# Substitutions in a nanobody against a SnoaL-like domain-containing protein

The target was a bacterial SnoaL-like domain-containing protein.

Target sequence: MMTIPEPIRRFVEATNAGDTDAFLDTFADDAFLSDWGRDFHGRGQIARWNQSDNIGVKSNLRIVRIAAAEGTYRVRIAVKGKGFNGEGDMTFTLDGDRIASLVIA

Starting nanobody, numbered sequentially along the chain: QLQLVESGGGLVQAGGSLRLSCTASGSVIILGWFRQGPGKEREFVASIRVASGITYYVDSVKGRFTISRDNAKNTLYLQMNSLKSEDTAVYYCAARVLYGNSLESHWGKGTRVTVSS

Modelled complex:
């Protein structure tokens, strides 16, 4: 039975709570986020993405399914909010209890 | 209502070229191409910001693929040069569209590209 990795669960919960500090804490200091080719390096740049595309547009996330393969977690996410609406794929890699990278498709 | 219609896929030999097209109408903010190879997850290929013209590419296609848009025709292109067998995939046109205060992603049905060695 597949369990949701703790950093991914915290990422979803923080987003849904609108808790920017908790959201940023889920990422490693040097984490990487890529959204349709827009690349964000480190928590500072990820905070800008969070404001423009995530918490700042009141995204609400629901995990549809999760699969693990070769050190990655592919997560199908349903999103509702004032920004993006629909389903998308988020591919996570982890560094310990933190997100090392997040690629959004 | 947004309609995304891809064309230009086909069979091509390694080292060859193809040009994909996609017609897209509406209040489109970002246009892009994604692809899904056999047994693989869908991956980002390239995007273009409609207002600024700024483009982005996945590293594996930089220098070989060029995304562009004809504003007059509302047509998105992907010029694919120096094709490799690893480029074999179904290619999807994608758009992020603004509906009032809501930004939504839309996907075409895809066009198949097969690169034979």
């Amino acid at each position: 039975m597949m369990t949701i990795p703790e950093p991914i669960r915290r990422f979803v919960e923080a987003t849904n709570a609108g808790d920017t500090d908790a959201f940023l804490d889920t990422f490693a200091d040097d984490a990487f986020l890529s959204d349709w080719g827009r690349d964000f390096h480190g928590r500072g740049q990820i905070a800008r993405w969070n404001q423009s595309d995530n918490i700042g547009v009141k995204s609400n996330l629901r995990i549809v399914r999760i699969a693990a393969a070769e050190g990655t977690y592919r997560v199908r996410i349903a999103v509702k909010g004032k920004g993006f609406n629909g389903e998308g794929d988020m591919t996570f890699t982890l560094d310990g209890d933190r997100i090392a990278s997040l690629v959004i498709a | 209502q947004l309609q995304l219609v891809e064309s230009g896929g086909g069979l091509v030999q390694a080292g060859g070229s193809l040009r994909l097209s996609c017609t897209a109408s509406g209040s489109v903010i970002i246009l892009g191409w994604f692809r899904q190879g056999p047994g693989k997850e869908r991956e980002f290929v390239a995007s273009i910001r409609v207002a600024s013209g700024i483009t982005y590419y996945v590293d594996s296609v930089k220098g070989r693929f060029t995304i562009s848009r004809d504003n007059a025709k509302n047509t998105l292109y992907l010029q694919m040069n120096s094709l490799k067998s690893e480029d074999t995939a179904v290619y999807y046109c994608a758009a992020r569209v603004l509906y009032g205060n809501s930004l939504e992603s839309h996907w075409g049905k895809g066009t198949r590209v097969t690169v034979s060695s």

All structures and binding effects described here were predicted by computation, not measured at the bench.

## R96D

Predicted affinity fell with R96D, and the starting design remained the incumbent. At the base of the nanobody's CDR3 loop, R96 had formed a salt bridge with target D35 and lain against target W36. The mutant could not be placed reliably on the target, plausibly because aspartate would repel D35 and was too short to cover the indole.

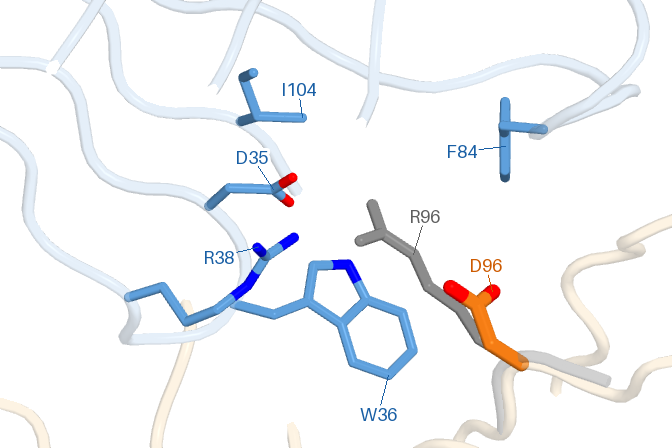
R96D laid onto the incumbent's pose, with the old side chain in gray, the new one in orange, and target D35, W36, R38, F84 and I104 in blue. These views use one predicted model apiece and draw its polar contacts as dashes; the text goes by what most predictions agree on, which may be fewer bonds.

## A94F/L103N

The double substitution A94F/L103N lowered predicted affinity. Binder A94, leading into CDR3, had nestled against target W36, while L103 had made main-chain hydrogen bonds with the backbone of target G83 and N85. No dependable binding mode emerged. Asparagine can make the same backbone bonds, so crowding by phenylalanine seemed the likelier cause, though neither change was tested alone.

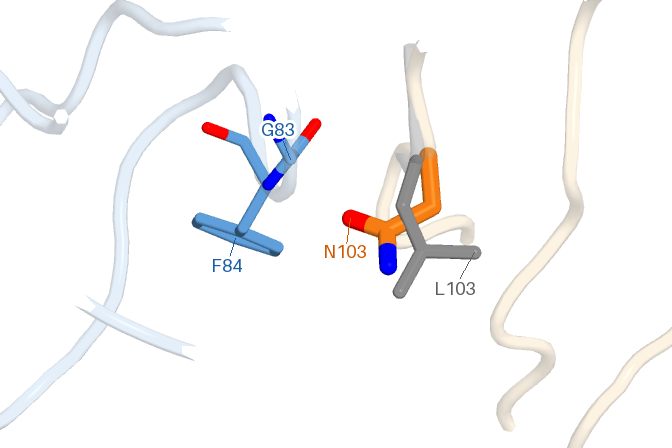
L103N laid onto the incumbent's pose, beside target G83 and F84.

## A95W

With A95W, predicted affinity dropped. Binder A95 had only grazed target W36, and the tryptophan mutant had no well-defined position on the target. So large a ring may have disturbed the base of CDR3, where both flanking residues leaned on W36.

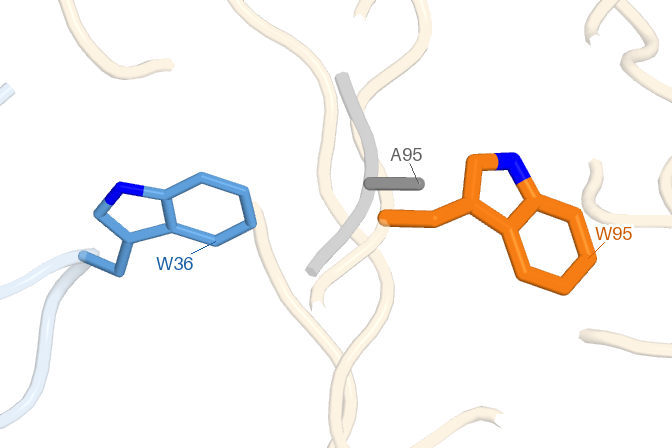
A95W shown with target W36.

## L31W/S105A

Predicted affinity rose with L31W/S105A, which became the incumbent. Binder position 31, in CDR1, only brushed target W36 as either leucine or tryptophan. In CDR3, S105 had rested against target F84, whereas the alanine scarcely reached it. These contacts did not explain the gain, and neither substitution could be credited separately.

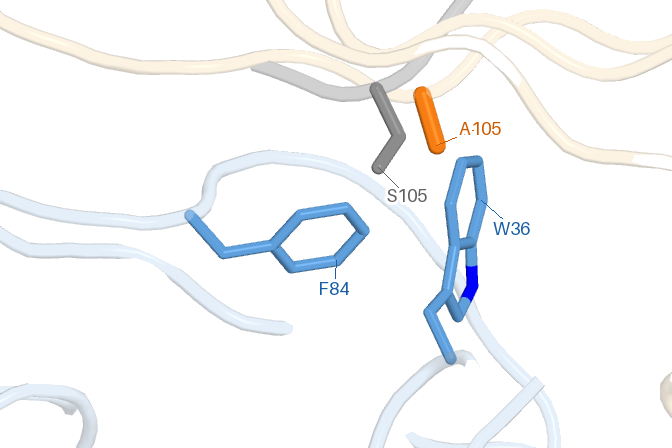
S105A shown with target W36 and F84.

## G32F

G32F sent predicted affinity down sharply. Binder G32, at the end of CDR1, had been in marginal contact with target W36, and the mutant gave no trustworthy complex. The absence of a side chain here probably left room for the target's indole or for neighbouring binder residues, room that a phenyl ring would have taken.

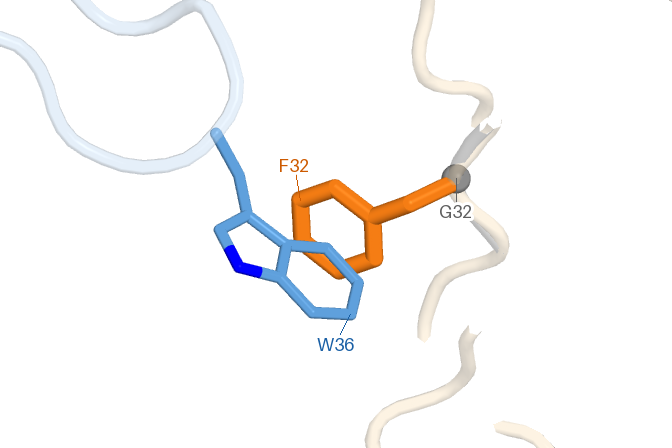
G32F laid onto the incumbent's pose, next to target W36.

## S102H

S102H raised predicted affinity and was carried forward. Binder S102, in CDR3, had hydrogen-bonded to target N85 in the starting design but hardly touched it in the incumbent. Histidine packed against N85, suggesting that its flat, polar ring offered the asparagine more surface than a small hydroxyl could.

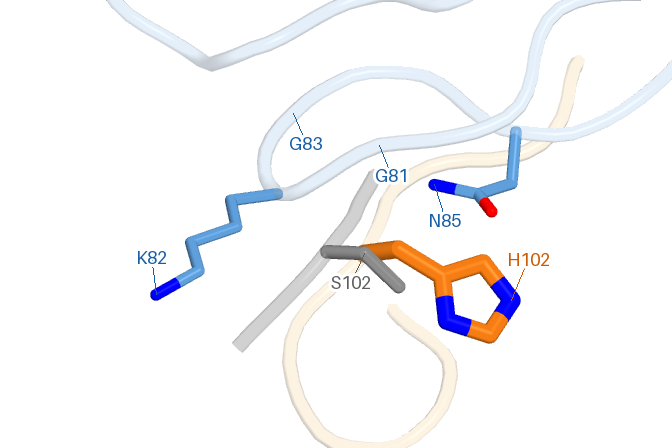
S102H shown with target G81, K82, G83 and N85.

## G100R

Predicted affinity went up with G100R, making this mutant the incumbent. Neither glycine nor arginine at this CDR3 position held a persistent contact with the target, so direct interactions did not account for the result. A less flexible loop or a longer-range effect of the added charge were possibilities only.

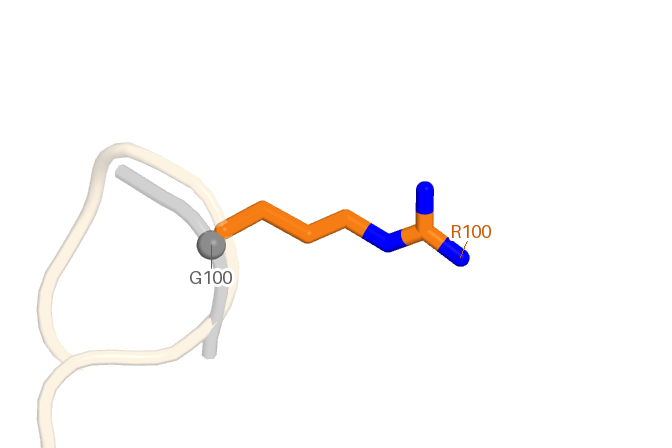
G100R, with no target residue close enough to be drawn.

## I30F/L103K

Together, I30F and L103K increased predicted affinity, and both were kept. In CDR1, I30 had contacted target W36 alone, whereas phenylalanine also reached target R38. An aromatic face is generally a good partner for both an indole and a guanidinium group.

Binder K103 did what leucine had done in the incumbent, bonding through its backbone to target G83 and N85 and lying against target F84. The visible gain was thus at position 30, but a contribution from the lysine could not be excluded.

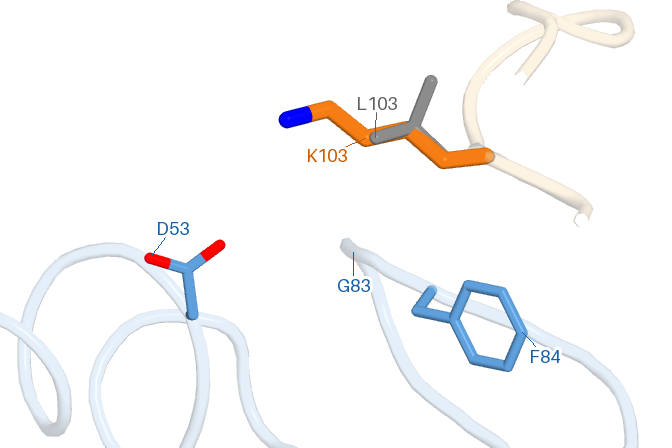
L103K shown with target D53, G83 and F84.

## F30W/E104W

A steep fall in predicted affinity followed F30W/E104W. Binder F30 had fitted against target W36 and R38, while E104, in CDR3, had only skimmed target F84 and N85. With two added tryptophans, the nanobody found no convincing placement. Excess bulk at either site, or loss of the glutamate, could have been responsible.

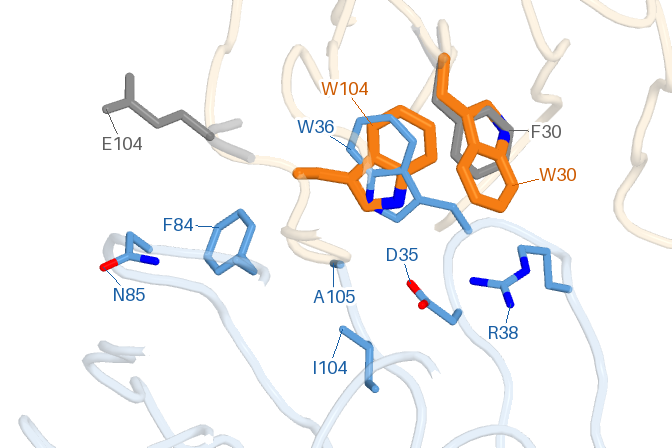
F30W/E104W laid onto the incumbent's pose, among target residues including W36, R38, F84 and N85.

## R96F

Predicted affinity fell heavily with R96F. In the incumbent, binder R96 still paired with target D35 and lay on target W36, although it also sat near the positive charge of target R38. Phenylalanine would have removed that repulsion, yet the binding mode became uncertain. The salt bridge apparently mattered more than the nearby like charge.

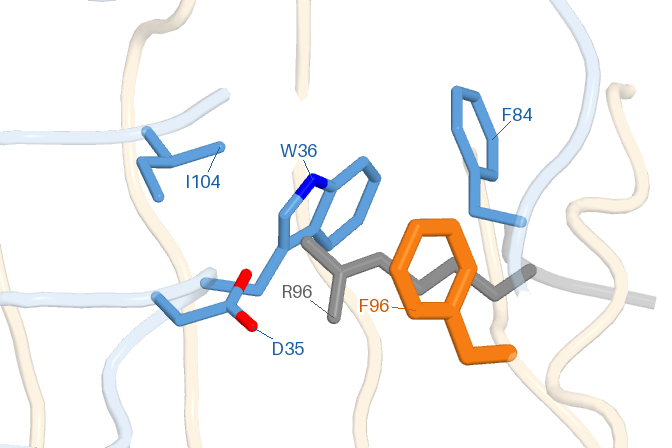
R96F shown with target D35, W36, F84 and I104.

## F30R/K103L

The F30R/K103L mutant lost a great deal of predicted affinity. Binder R30 gave up the phenylalanine's packing against target W36 and R38 and brought a positive charge close to the latter. Binder L103 kept the backbone bonds but no longer rested on target F84, and binder W107 lost its contact with target A105. Since leucine had served at 103 in earlier incumbents, the arginine was the stronger suspect.

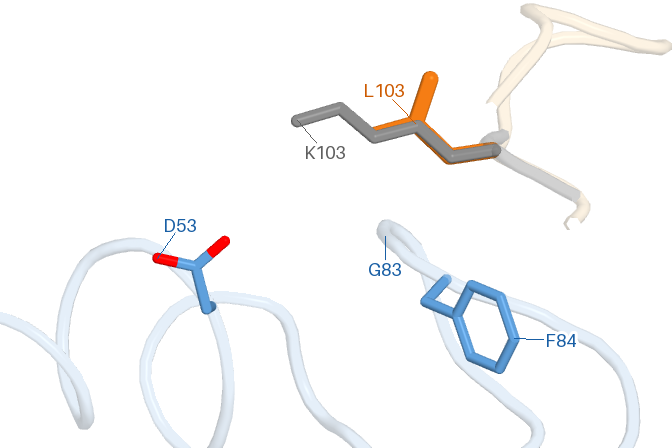
K103L shown with target D53, G83 and F84.

## F30H/Y56K

F30H/Y56K brought a large drop in predicted affinity. Binder H30 still met target W36, and K56, just past CDR2, still met target G37, but both lost the contact their predecessors had made with target R38. That arginine seemed to prefer the two original aromatic rings to a smaller, more polar ring and a cation, although the shares of the loss could not be separated.

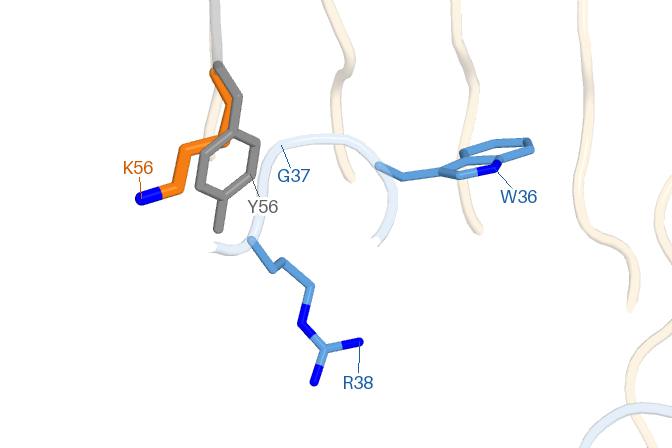
Y56K shown with target W36, G37 and R38.

## R96Y

With R96Y, predicted affinity plunged. The arginine's contacts with target D35 and W36 gave way to a complex that could not be modelled with confidence. Tyrosine can donate a hydrogen bond to a carboxylate, but this apparently could not replace a positive charge on a long, flexible side chain.

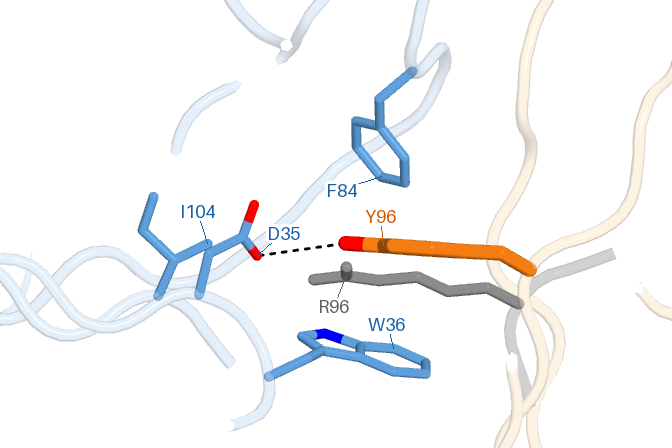
R96Y shown with target D35, W36, F84 and I104.

## R96F/K103D

Combining R96F with K103D cut predicted affinity severely. The pair removed the binder's salt-bridge partner for target D35 and reversed the charge of the residue lying along target G83, F84 and N85. No reliable pose remained. R96F had done as much alone, so little could be learned about aspartate at 103.

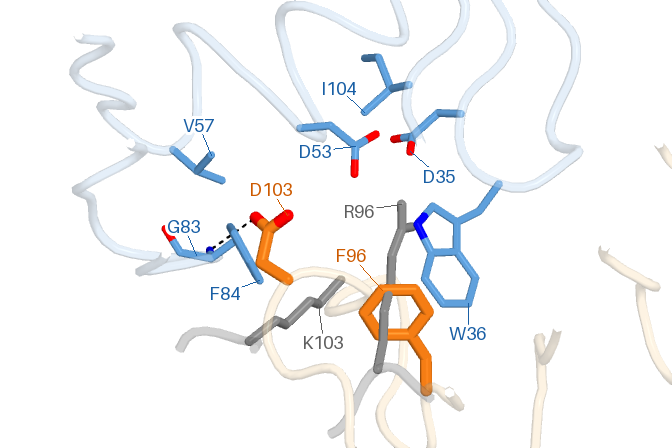
R96F/K103D among target residues including D35, W36, D53, G83 and F84.

## H102T

Predicted affinity declined steeply with H102T. Where the binder's histidine had packed against target N85, threonine made only glancing contact, and the adjacent binder K103 came away from target F84. A short, branched side chain apparently could not stand in for the ring, which may also have helped seat this stretch of CDR3.

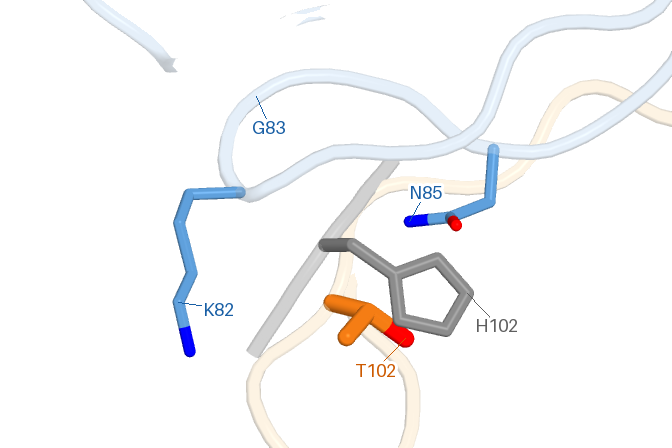
H102T shown with target K82, G83 and N85.

## Y56F/R96Y

For Y56F/R96Y, the fall in predicted affinity was large. Binder Y56 had covered target G37 and R38, and R96 had engaged target D35 and W36, but the mutant's placement was unresolved. R96Y alone had been enough to cause this, leaving open whether the Y56 hydroxyl mattered.

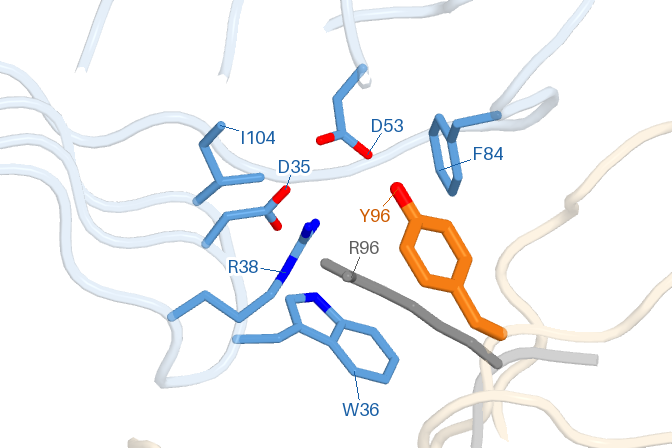
R96Y among target residues including D35, W36, R38 and F84.

## A105T

A105T reduced predicted affinity. By this stage the binder's A105 had settled against target F84, and threonine touched both that ring and target W36. Elsewhere, however, binder K103 lost its packing with target F84, as did binder W107 with the target's own A105. The larger side chain seemed to gain its contact by wedging its neighbours away.

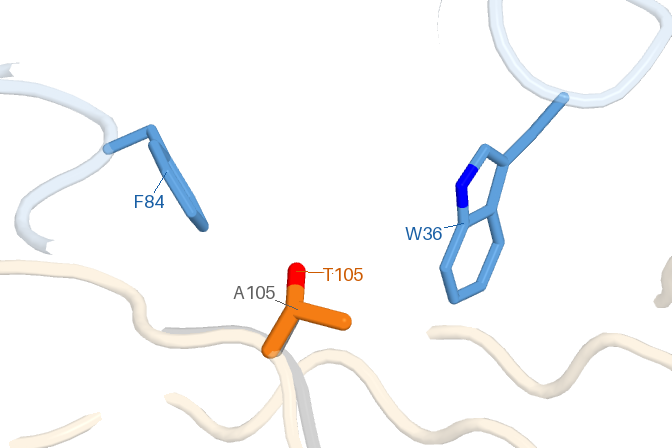
Binder substitution A105T shown with target W36 and F84.

## F30I/H102I

Predicted affinity sank far below the incumbent's with F30I/H102I. Back as isoleucine, binder residue 30 held target W36 but no longer reached target R38. Binder I102 scarcely met target N85, and K103 lost its backbone bond to target G83. Each substitution exchanged a ring for a branched aliphatic side chain and gave up packing, so both may have contributed.

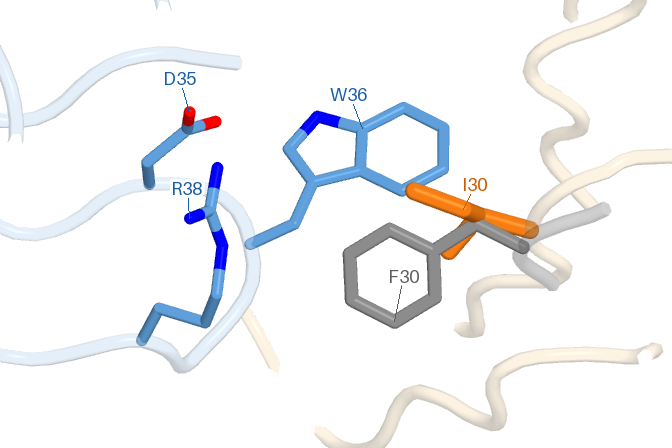
F30I shown with target D35, W36 and R38.

## H102Q

H102Q lowered predicted affinity greatly. The nanobody shifted on the target, and instead of resting on target N85, the glutamine packed against target K58 and K80, hydrogen-bonding to K80 and to the K58 backbone. Binder R42 gained a bond to the backbone of target E87, and binder R96 was no longer close to target R38.

Against this, binder K103 lost its hold on target G83 and F84, and two like-charge pairs appeared: binder E41 near target D89, and binder R42 near target R76. The new hydrogen bonds evidently did not compensate for leaving the earlier arrangement.

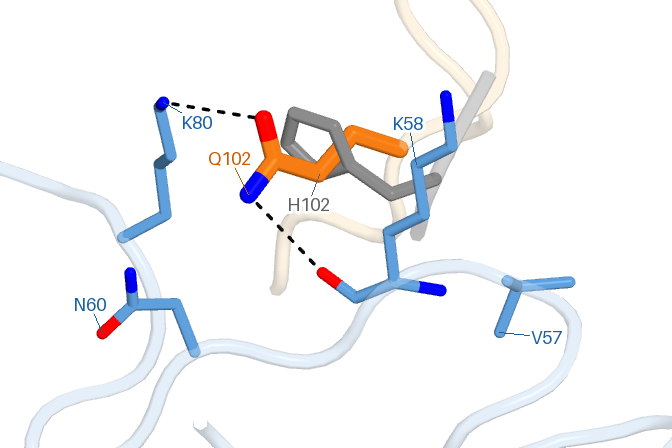
H102Q with the incumbent laid onto the new pose, beside target V57, K58, N60 and K80.

## The final design and what the target favored

The best design carried I30F/L31W/G100R/S102H/L103K/S105A. Its predicted affinity was far above that of the starting nanobody, and its interface was modelled with confidence.

Final sequence: QLQLVESGGGLVQAGGSLRLSCTASGSVIFWGWFRQGPGKEREFVASIRVASGITYYVDSVKGRFTISRDNAKNTLYLQMNSLKSEDTAVYYCAARVLYRNHKEAHWGKGTRVTVSS

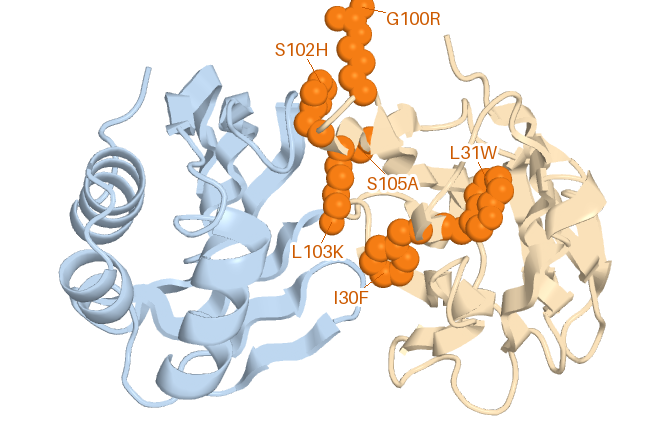
The whole final complex, with the target in pale blue, the binder in pale orange and the side chains that differ from the start as orange spheres.

The predictions favored a close fit around target W36, supplied by binder F30, F34, F44, A94 and R96, with S47 hydrogen-bonding to the tryptophan's backbone. Arginine at 96, paired with target D35, was the clearest requirement, since acidic and aromatic replacements all left the pose uncertain. Target R38 appeared best served by neutral aromatic rings at binder 30 and 56, although that evidence came only from double mutants. Binder E41, salt-bridged to target R74, and binder W107, against target A105, also belonged to the interface but were never varied.

Along the target loop from G83 to N85, the models favored histidine at binder 102 over serine, threonine or glutamine, intact backbone hydrogen bonds from 103, and a small residue at 105. Binder W31 and R100 were present in the best design without an evident contact role.

The predictions argued against bulky rings at binder 32 and 95, and probably at 94, and against further positive charge at 30 or 56 beside target R38. They also disfavored new contacts made at the expense of those with the G83 to N85 loop.